User: My target is a DUF3718 domain-containing protein from Pseudidiomarina, possibly just one domain of it, and my binder is a nanobody.

Target: MLLLAAIGTLLPITPVSAQALSGTDELALVFCTYVRDNDSNRLRSKLRAERLRMRDIYSSVRCNDSSLIQFALRHKSYDIGRYIASSVEPEDIQASGDYEWARQHQLLDNPIGQVLRARLTQ

Starting nanobody: QVQLQESGGGLVQPGGSLRLSCAASGDLSRISLVGWYRQAPGHQRELVAVKVSRGGTNYTESVKGRFTISRDNARKMVYLQMNSLKPEDTAVYYCNAIIKSPDDDDDDLYDYWGQGTQVTVSS

Here is the predicted structure of the unmutated complex.
Amino acid sequence: MLLLAAIGTLLPITPVSAQALSGTDELALVFCTYVRDNDSNRLRSKLRAERLRMRDIYSSVRCNDSSLIQFALRHKSYDIGRYIASSVEPEDIQASGDYEWARQHQLLDNPIGQVLRARLTQ
Amino acid sequence: QVQLQESGGGLVQPGGSLRLSCAASGDLSRISLVGWYRQAPGHQRELVAVKVSRGGTNYTESVKGRFTISRDNARKMVYLQMNSLKPEDTAVYYCNAIIKSPDDDDDDLYDYWGQGTQVTVSS
Repeated sequence: MLLLAAIGTLLPITPVSAQALSGTDELALVFCTYVRDNDSNRLRSKLRAERLRMRDIYSSVRCNDSSLIQFALRHKSYDIGRYIASSVEPEDIQASGDYEWARQHQLLDNPIGQVLRARLTQ
Repeated sequence: QVQLQESGGGLVQPGGSLRLSCAASGDLSRISLVGWYRQAPGHQRELVAVKVSRGGTNYTESVKGRFTISRDNARKMVYLQMNSLKPEDTAVYYCNAIIKSPDDDDDDLYDYWGQGTQVTVSS
């Protein structure tokens, strides 16, 4: 009698890695973890505790080589991603290429993508 | 603190129109965006329309050309004009606003929701 262990195709939770252009990678990892977990409350609290604003970190933090918005899109973190997409500076959205990245990956038909489109239309 | 309250839902025939209203109380001068969501039975809540204060609007594909989001700052109102209604538009509709903290040293955004108003489009 052969017991097939369901070696599940459990989608592996990709380990989160983070990089900061300045500051600590530990802090960047915390921000990336909150984005993965769709936890906008902890992100806001952590920014306040560090006396940082979204504009202070957006251009410098990468989560698995993605911007915070791209990372939120990959993880379907729509609450925190909507928060981030509404708060970042327009030049940072444009410089990161978030809209074009989302378009190419067919990730615009969601709350984050709709905010991105609205930010770029007049 | 902000509070949102929807009104204007009801029963309508296919092809009809409704205008949803969302009355807001509190300081709206710091709104980052306003939006309308809907949730049909057995479905997840979906974004219908969004209006960014320093930008434009966007709509989910199924409502483009039929629905219009607008804002009246003087009256502290957000509207959703719904034309050419279809049975698939039947849902509870929720008003949403993301508002920047009133503290100038604080960059936090606060997410506010109304209680919802039922729209039923009978076939």

What is the site like?

Model: It is an arginine-rich surface of helices and nearby loops. Every structure and effect on binding here is computed, not measured. Numbering runs sequentially along each chain, without an antibody scheme. Each trial is compared with the template, the best design so far. Initially that is the starting nanobody, which has no reliable placement on the target.

User: What does N58L in the binder's CDR2 do?

Model: N58L comes out behind in the prediction. Leucine replaces a polar amide with a hydrophobic branch, but neither version docks convincingly, so contacts cannot explain the loss.

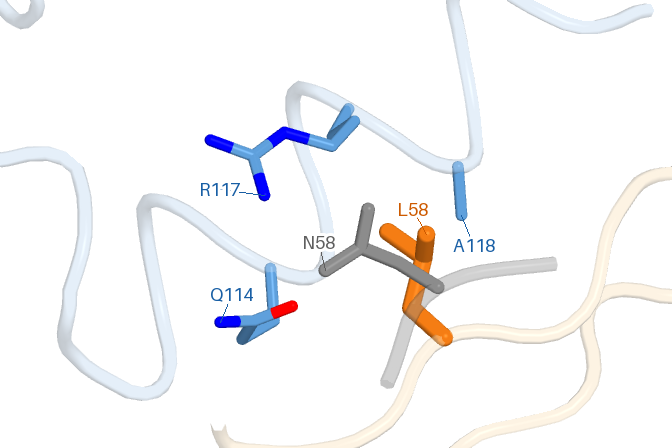
N58L beside target Q114, R117 and A118, with the old side chain gray, the new one orange and target residues blue. Dashes in these pictures mark polar contacts in a single prediction; only those that persist from model to model count as bonds in the text.

User: And I98D, in CDR3?

Model: I98D is expected to be a weaker binder. A hydrophobic side chain becomes a short acid, with no dependable pose to show what it meets.

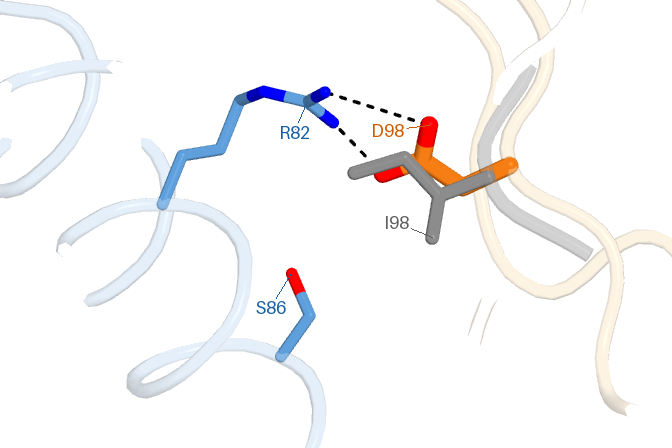
I98D with target R82 and S86.

User: What about G56A in CDR2?

Model: The modelled interaction gets weaker with G56A. Alanine restricts the backbone more than glycine, which may matter in this loop, though the placement remains uncertain.

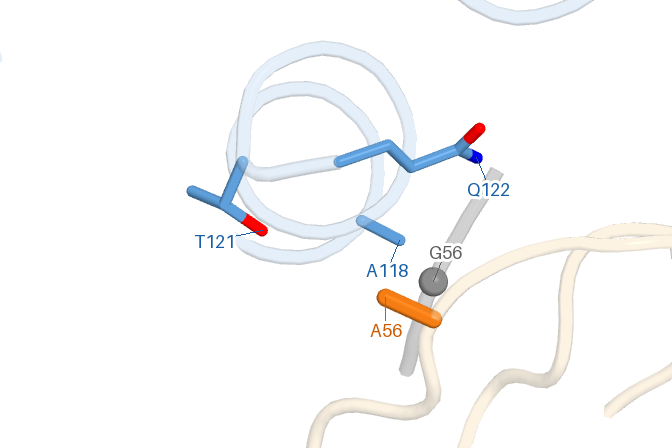
G56A with target A118, T121 and Q122.

User: How does D107N in CDR3 fare?

Model: D107N is about level in the prediction, so the template stays. Removing the charge while keeping the shape leaves the docking unresolved.

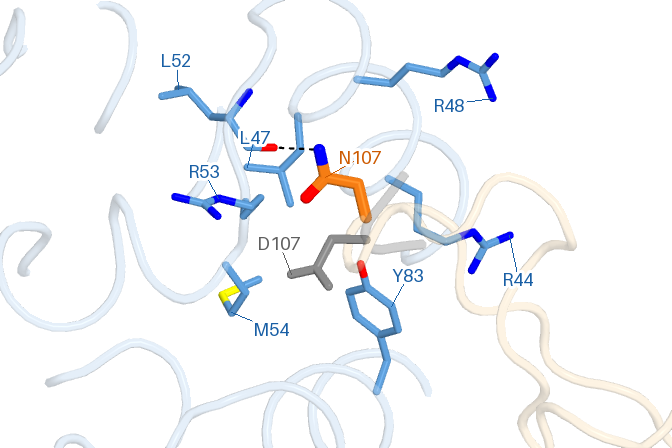
D107N with target residues including R44, R48, R53 and Y83.

User: What does I98E do?

Model: I98E falls behind in the prediction, again without trustworthy contacts. Both acids lose here, suggesting that this position dislikes negative charge at either length.

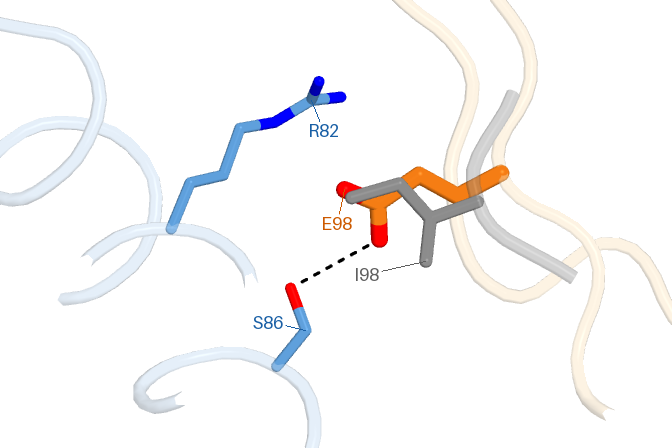
I98E with target R82 and S86.

User: And N96Q, at the start of CDR3?

Model: With N96Q, the modelled interaction weakens. The amide reaches one carbon farther, but without a settled pose the cause is unclear.

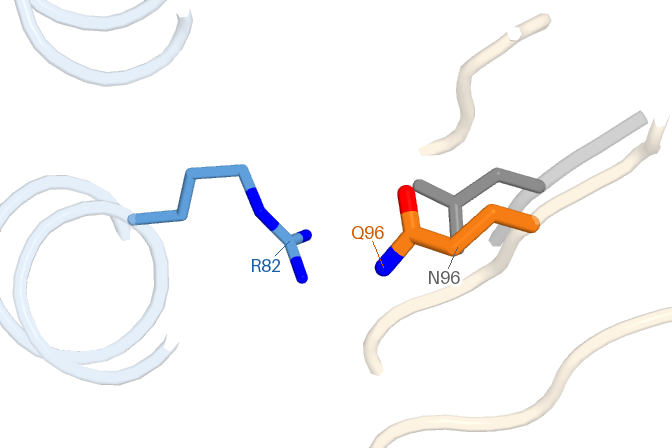
N96Q with target R82.

User: What about two CDR3 changes, N96K/D111E?

Model: N96K/D111E is expected to bind more weakly. It adds a positive charge and lengthens an acid. No reliable contacts emerge, and the trial cannot separate the two changes.

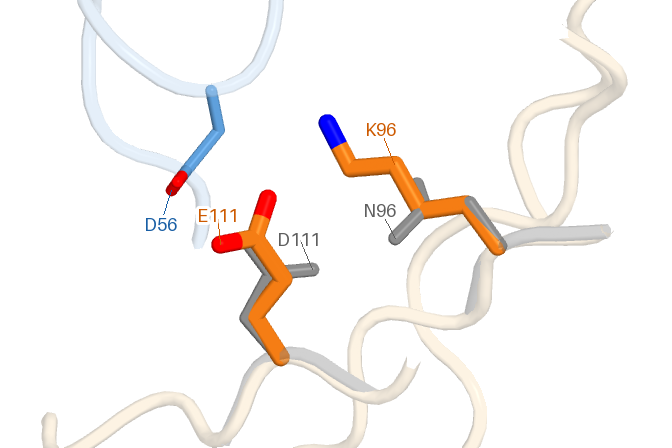
N96K/D111E with target D56, the old binder laid onto the new pose.

User: How does I98W compare?

Model: I98W leaves the prediction about unchanged and is not kept. The docking is still uncertain, but this position appears to tolerate a bulky hydrophobic group better than an acid.

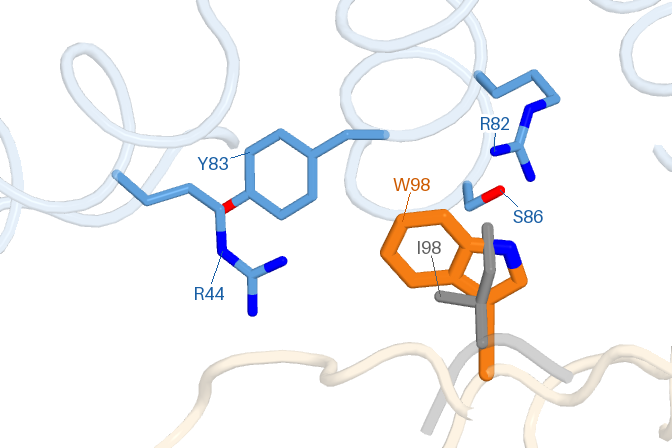
I98W with target R44, R82, Y83 and S86.

User: What happens with N58S?

Model: N58S comes out far ahead in the prediction and becomes the template. The previously unplaced nanobody now has a defined pose, in which its S58 hydrogen-bonds to target Q114 and R117 and rests against both and A118. Since leucine loses here, a plausible reading is that a small polar group fits close to this helix where larger side chains cannot.

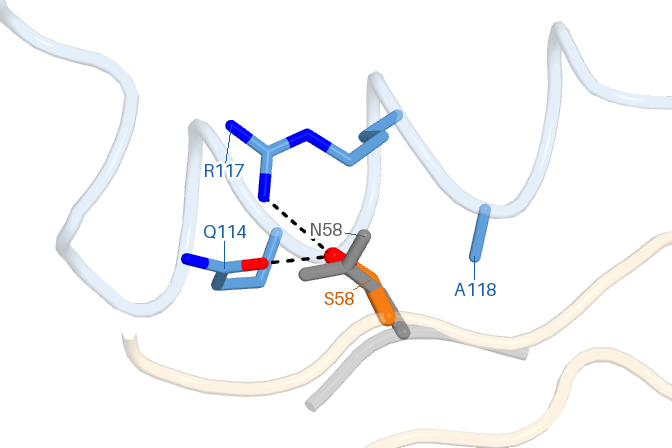
N58S with target Q114, R117 and A118.

User: And D111L on that template?

Model: D111L makes the modelled interaction far weaker. Binder D111 forms a salt bridge with target R82. Leucine cannot pair with that charge, and the whole pose becomes unreliable.

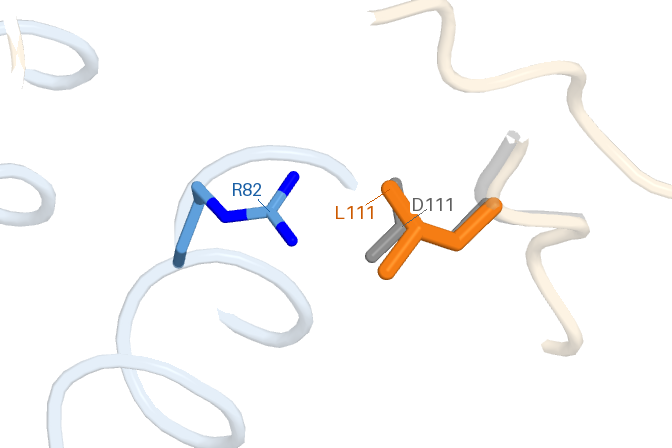
D111L with target R82, the variant laid onto the earlier design's pose.

User: What does Y59G in CDR2 do?

Model: Y59G roughly ties in the prediction, so tyrosine stays. Both residues hydrogen-bond to target Q114 through the backbone, which probably makes the ring dispensable for this contact. Binder K64 also stops sitting near the like-charged target R117, without a net benefit.

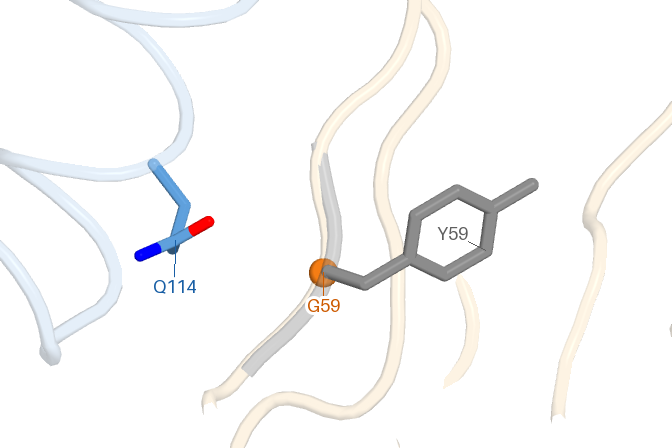
Y59G with target Q114.

User: What about D111A?

Model: D111A is expected to be a much weaker binder. The salt bridge to target R82 disappears again, along with the defined pose. Small and large nonpolar replacements both lose heavily, pointing to the missing carboxylate more than to size.

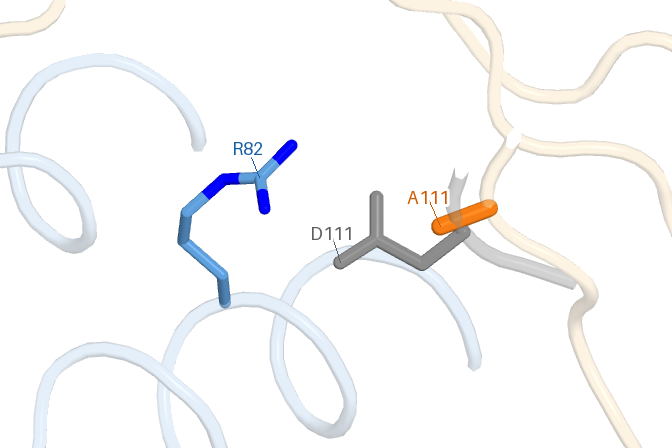
D111A with target R82.

User: How does V52A in CDR2 fare?

Model: The modelled interaction gets much stronger with V52A, which joins N58S in the template. Alanine lies against target A118 and R119, just as valine does. The gains appear elsewhere: binder L33 meets target S86, and binder D107 hydrogen-bonds to the backbone of target R55. The smaller side chain may let the nanobody settle more snugly.

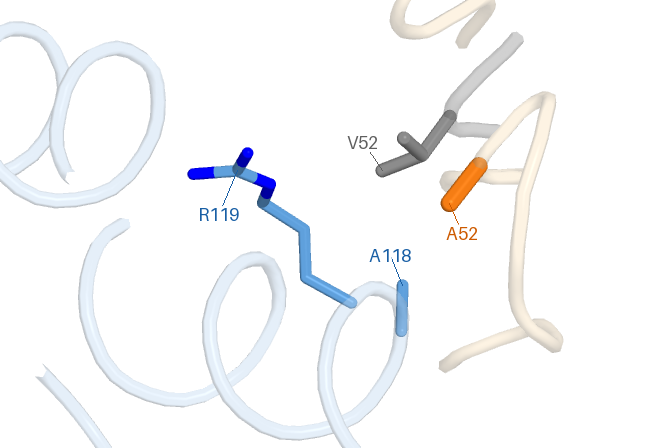
V52A with target A118 and R119.

User: What about D105W/Y110W in CDR3?

Model: D105W/Y110W comes out ahead in the prediction, and both changes are carried forward. Binder D105 only grazes target R53, whereas W105 lies across the target loop of R51, L52 and R53. A broad indole suits both leucine and the long arginine side chains. Binder position 110 makes no lasting contact with either ring.

Nearby, binder D108 gains a hydrogen bond to target Y83, while binder D107 trades its hydrogen bonds to the backbone of target M54 and R55 for packing against R55. This trial alone cannot divide the credit between the changes.

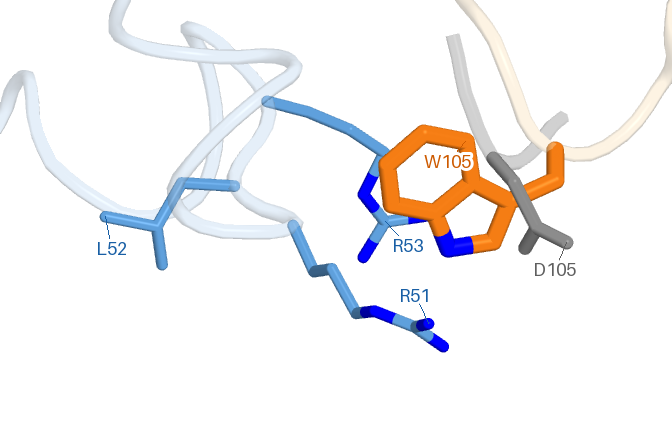
D105W with target R51, L52 and R53.

User: And S32N in CDR1?

Model: S32N is expected to bind about as well as the template and is not adopted. Serine has no consistent partner, while asparagine hydrogen-bonds to the backbone of target S86. Binder L33 also reaches target V115, and binder D107 adds hydrogen bonds to target R55 and S87. The contacts do not explain why these additions bring no gain.

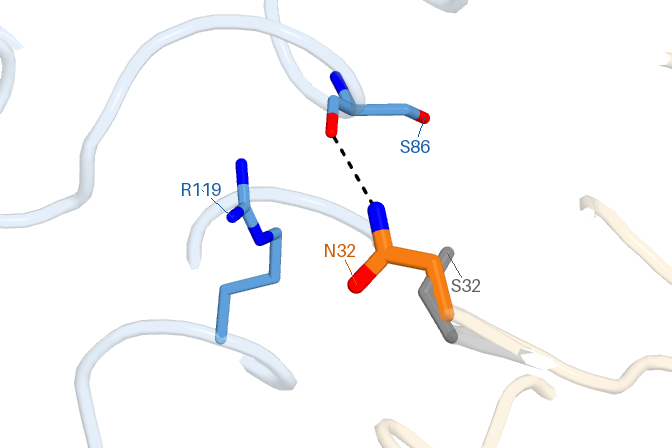
S32N with target S86 and R119.

User: What does W105F do?

Model: W105F weakens the modelled interaction. Tryptophan covers target R51, L52 and R53, but phenylalanine merely brushes R53, and binder D107 loses its packing against target R55. This isolates position 105 and suggests that the larger indole supplies something a simple aromatic ring does not.

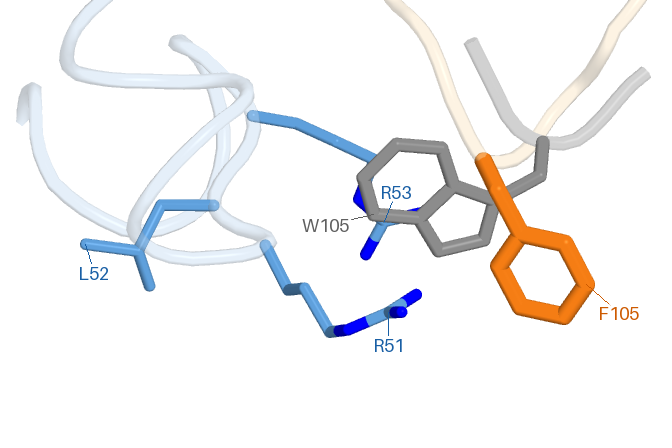
W105F with target R51, L52 and R53.

User: How about D108N/D111E?

Model: D108N/D111E comes out behind in the prediction. Binder D108 forms salt bridges with target R44 and R48, and both hydrogen-bonds to and leans on target Y83. Neutral N108 hardly engages any of them, while binder E111 keeps the bridge to target R82.

Binder N96 also loses its hydrogen bond to target R82, and binder L33 shifts from target S86 and R119 to V115. The lost charge could explain the result, but so could a shift caused by the longer acid, as neither change is tested alone.

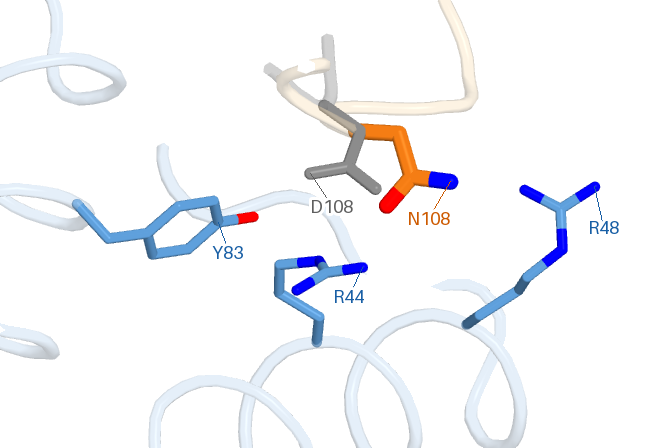
D108N with target R44, R48 and Y83.

User: And V50I in CDR2?

Model: V50I is expected to be a weaker binder. Valine touches target Q114, and isoleucine reaches V115 and A118 as well, while binder K100 gains a salt bridge with target E89. Those added contacts do not account for the loss, though extra bulk might disturb the fit against the helix.

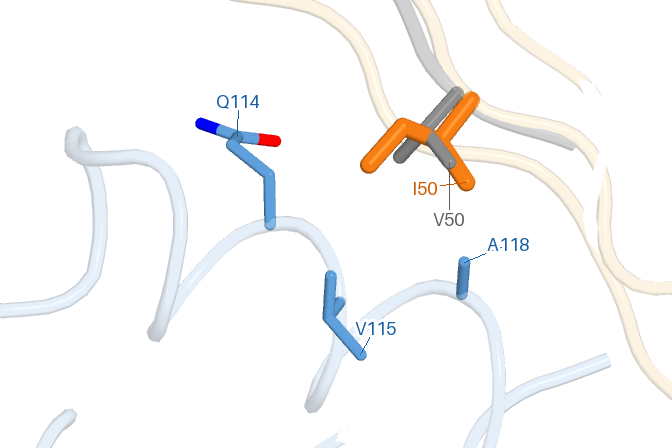
V50I with target Q114, V115 and A118.

User: Which design is best overall?

Model: The nanobody carrying V52A/N58S/D105W/Y110W, which comes out far ahead of the start in the prediction and has a confidently modelled interface.

Final nanobody: QVQLQESGGGLVQPGGSLRLSCAASGDLSRISLVGWYRQAPGHQRELVAVKASRGGTSYTESVKGRFTISRDNARKMVYLQMNSLKPEDTAVYYCNAIIKSPDDWDDDLWDYWGQGTQVTVSS

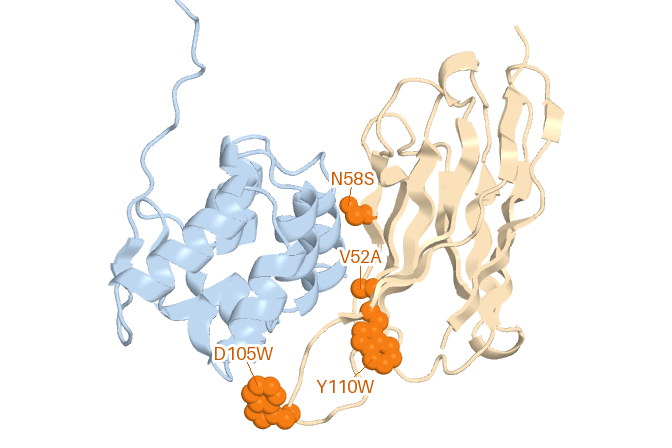
The whole final complex, with the target pale blue, the binder pale orange and side chains that differ from the start as orange spheres.

User: So what does this target want from a binder?

Model: The predictions favor small CDR2 side chains against the target helix running through Q114 to R119: serine at binder position 58 for hydrogen bonding, alanine at 52, valine at 50 and glycine at 56, whose backbone bonds to that of target A118 and T121.

In CDR3, they favor acids facing arginines. The clearest case is binder D111 with target R82, which also hydrogen-bonds to binder Y37 and N96. Binder D108 pairs with target R44 and R48, D106 with target R48, and D107 with target R55, though their individual worth is less certain. Hydrophobic packing completes the modelled interface, with binder W105 on the target's R51 to R53 loop, binder I98 on target S86, and the untested binder L109 on target Y83, S86 and S87.

The predictions argue against nonpolar replacements at binder position 111, acids at 98, a smaller ring at 105, and added bulk at 50, 52, 56, 58 or 96. Even on this arginine-rich surface, they favor negative charge only in particular places, and extra contacts alone do not ensure stronger predicted binding.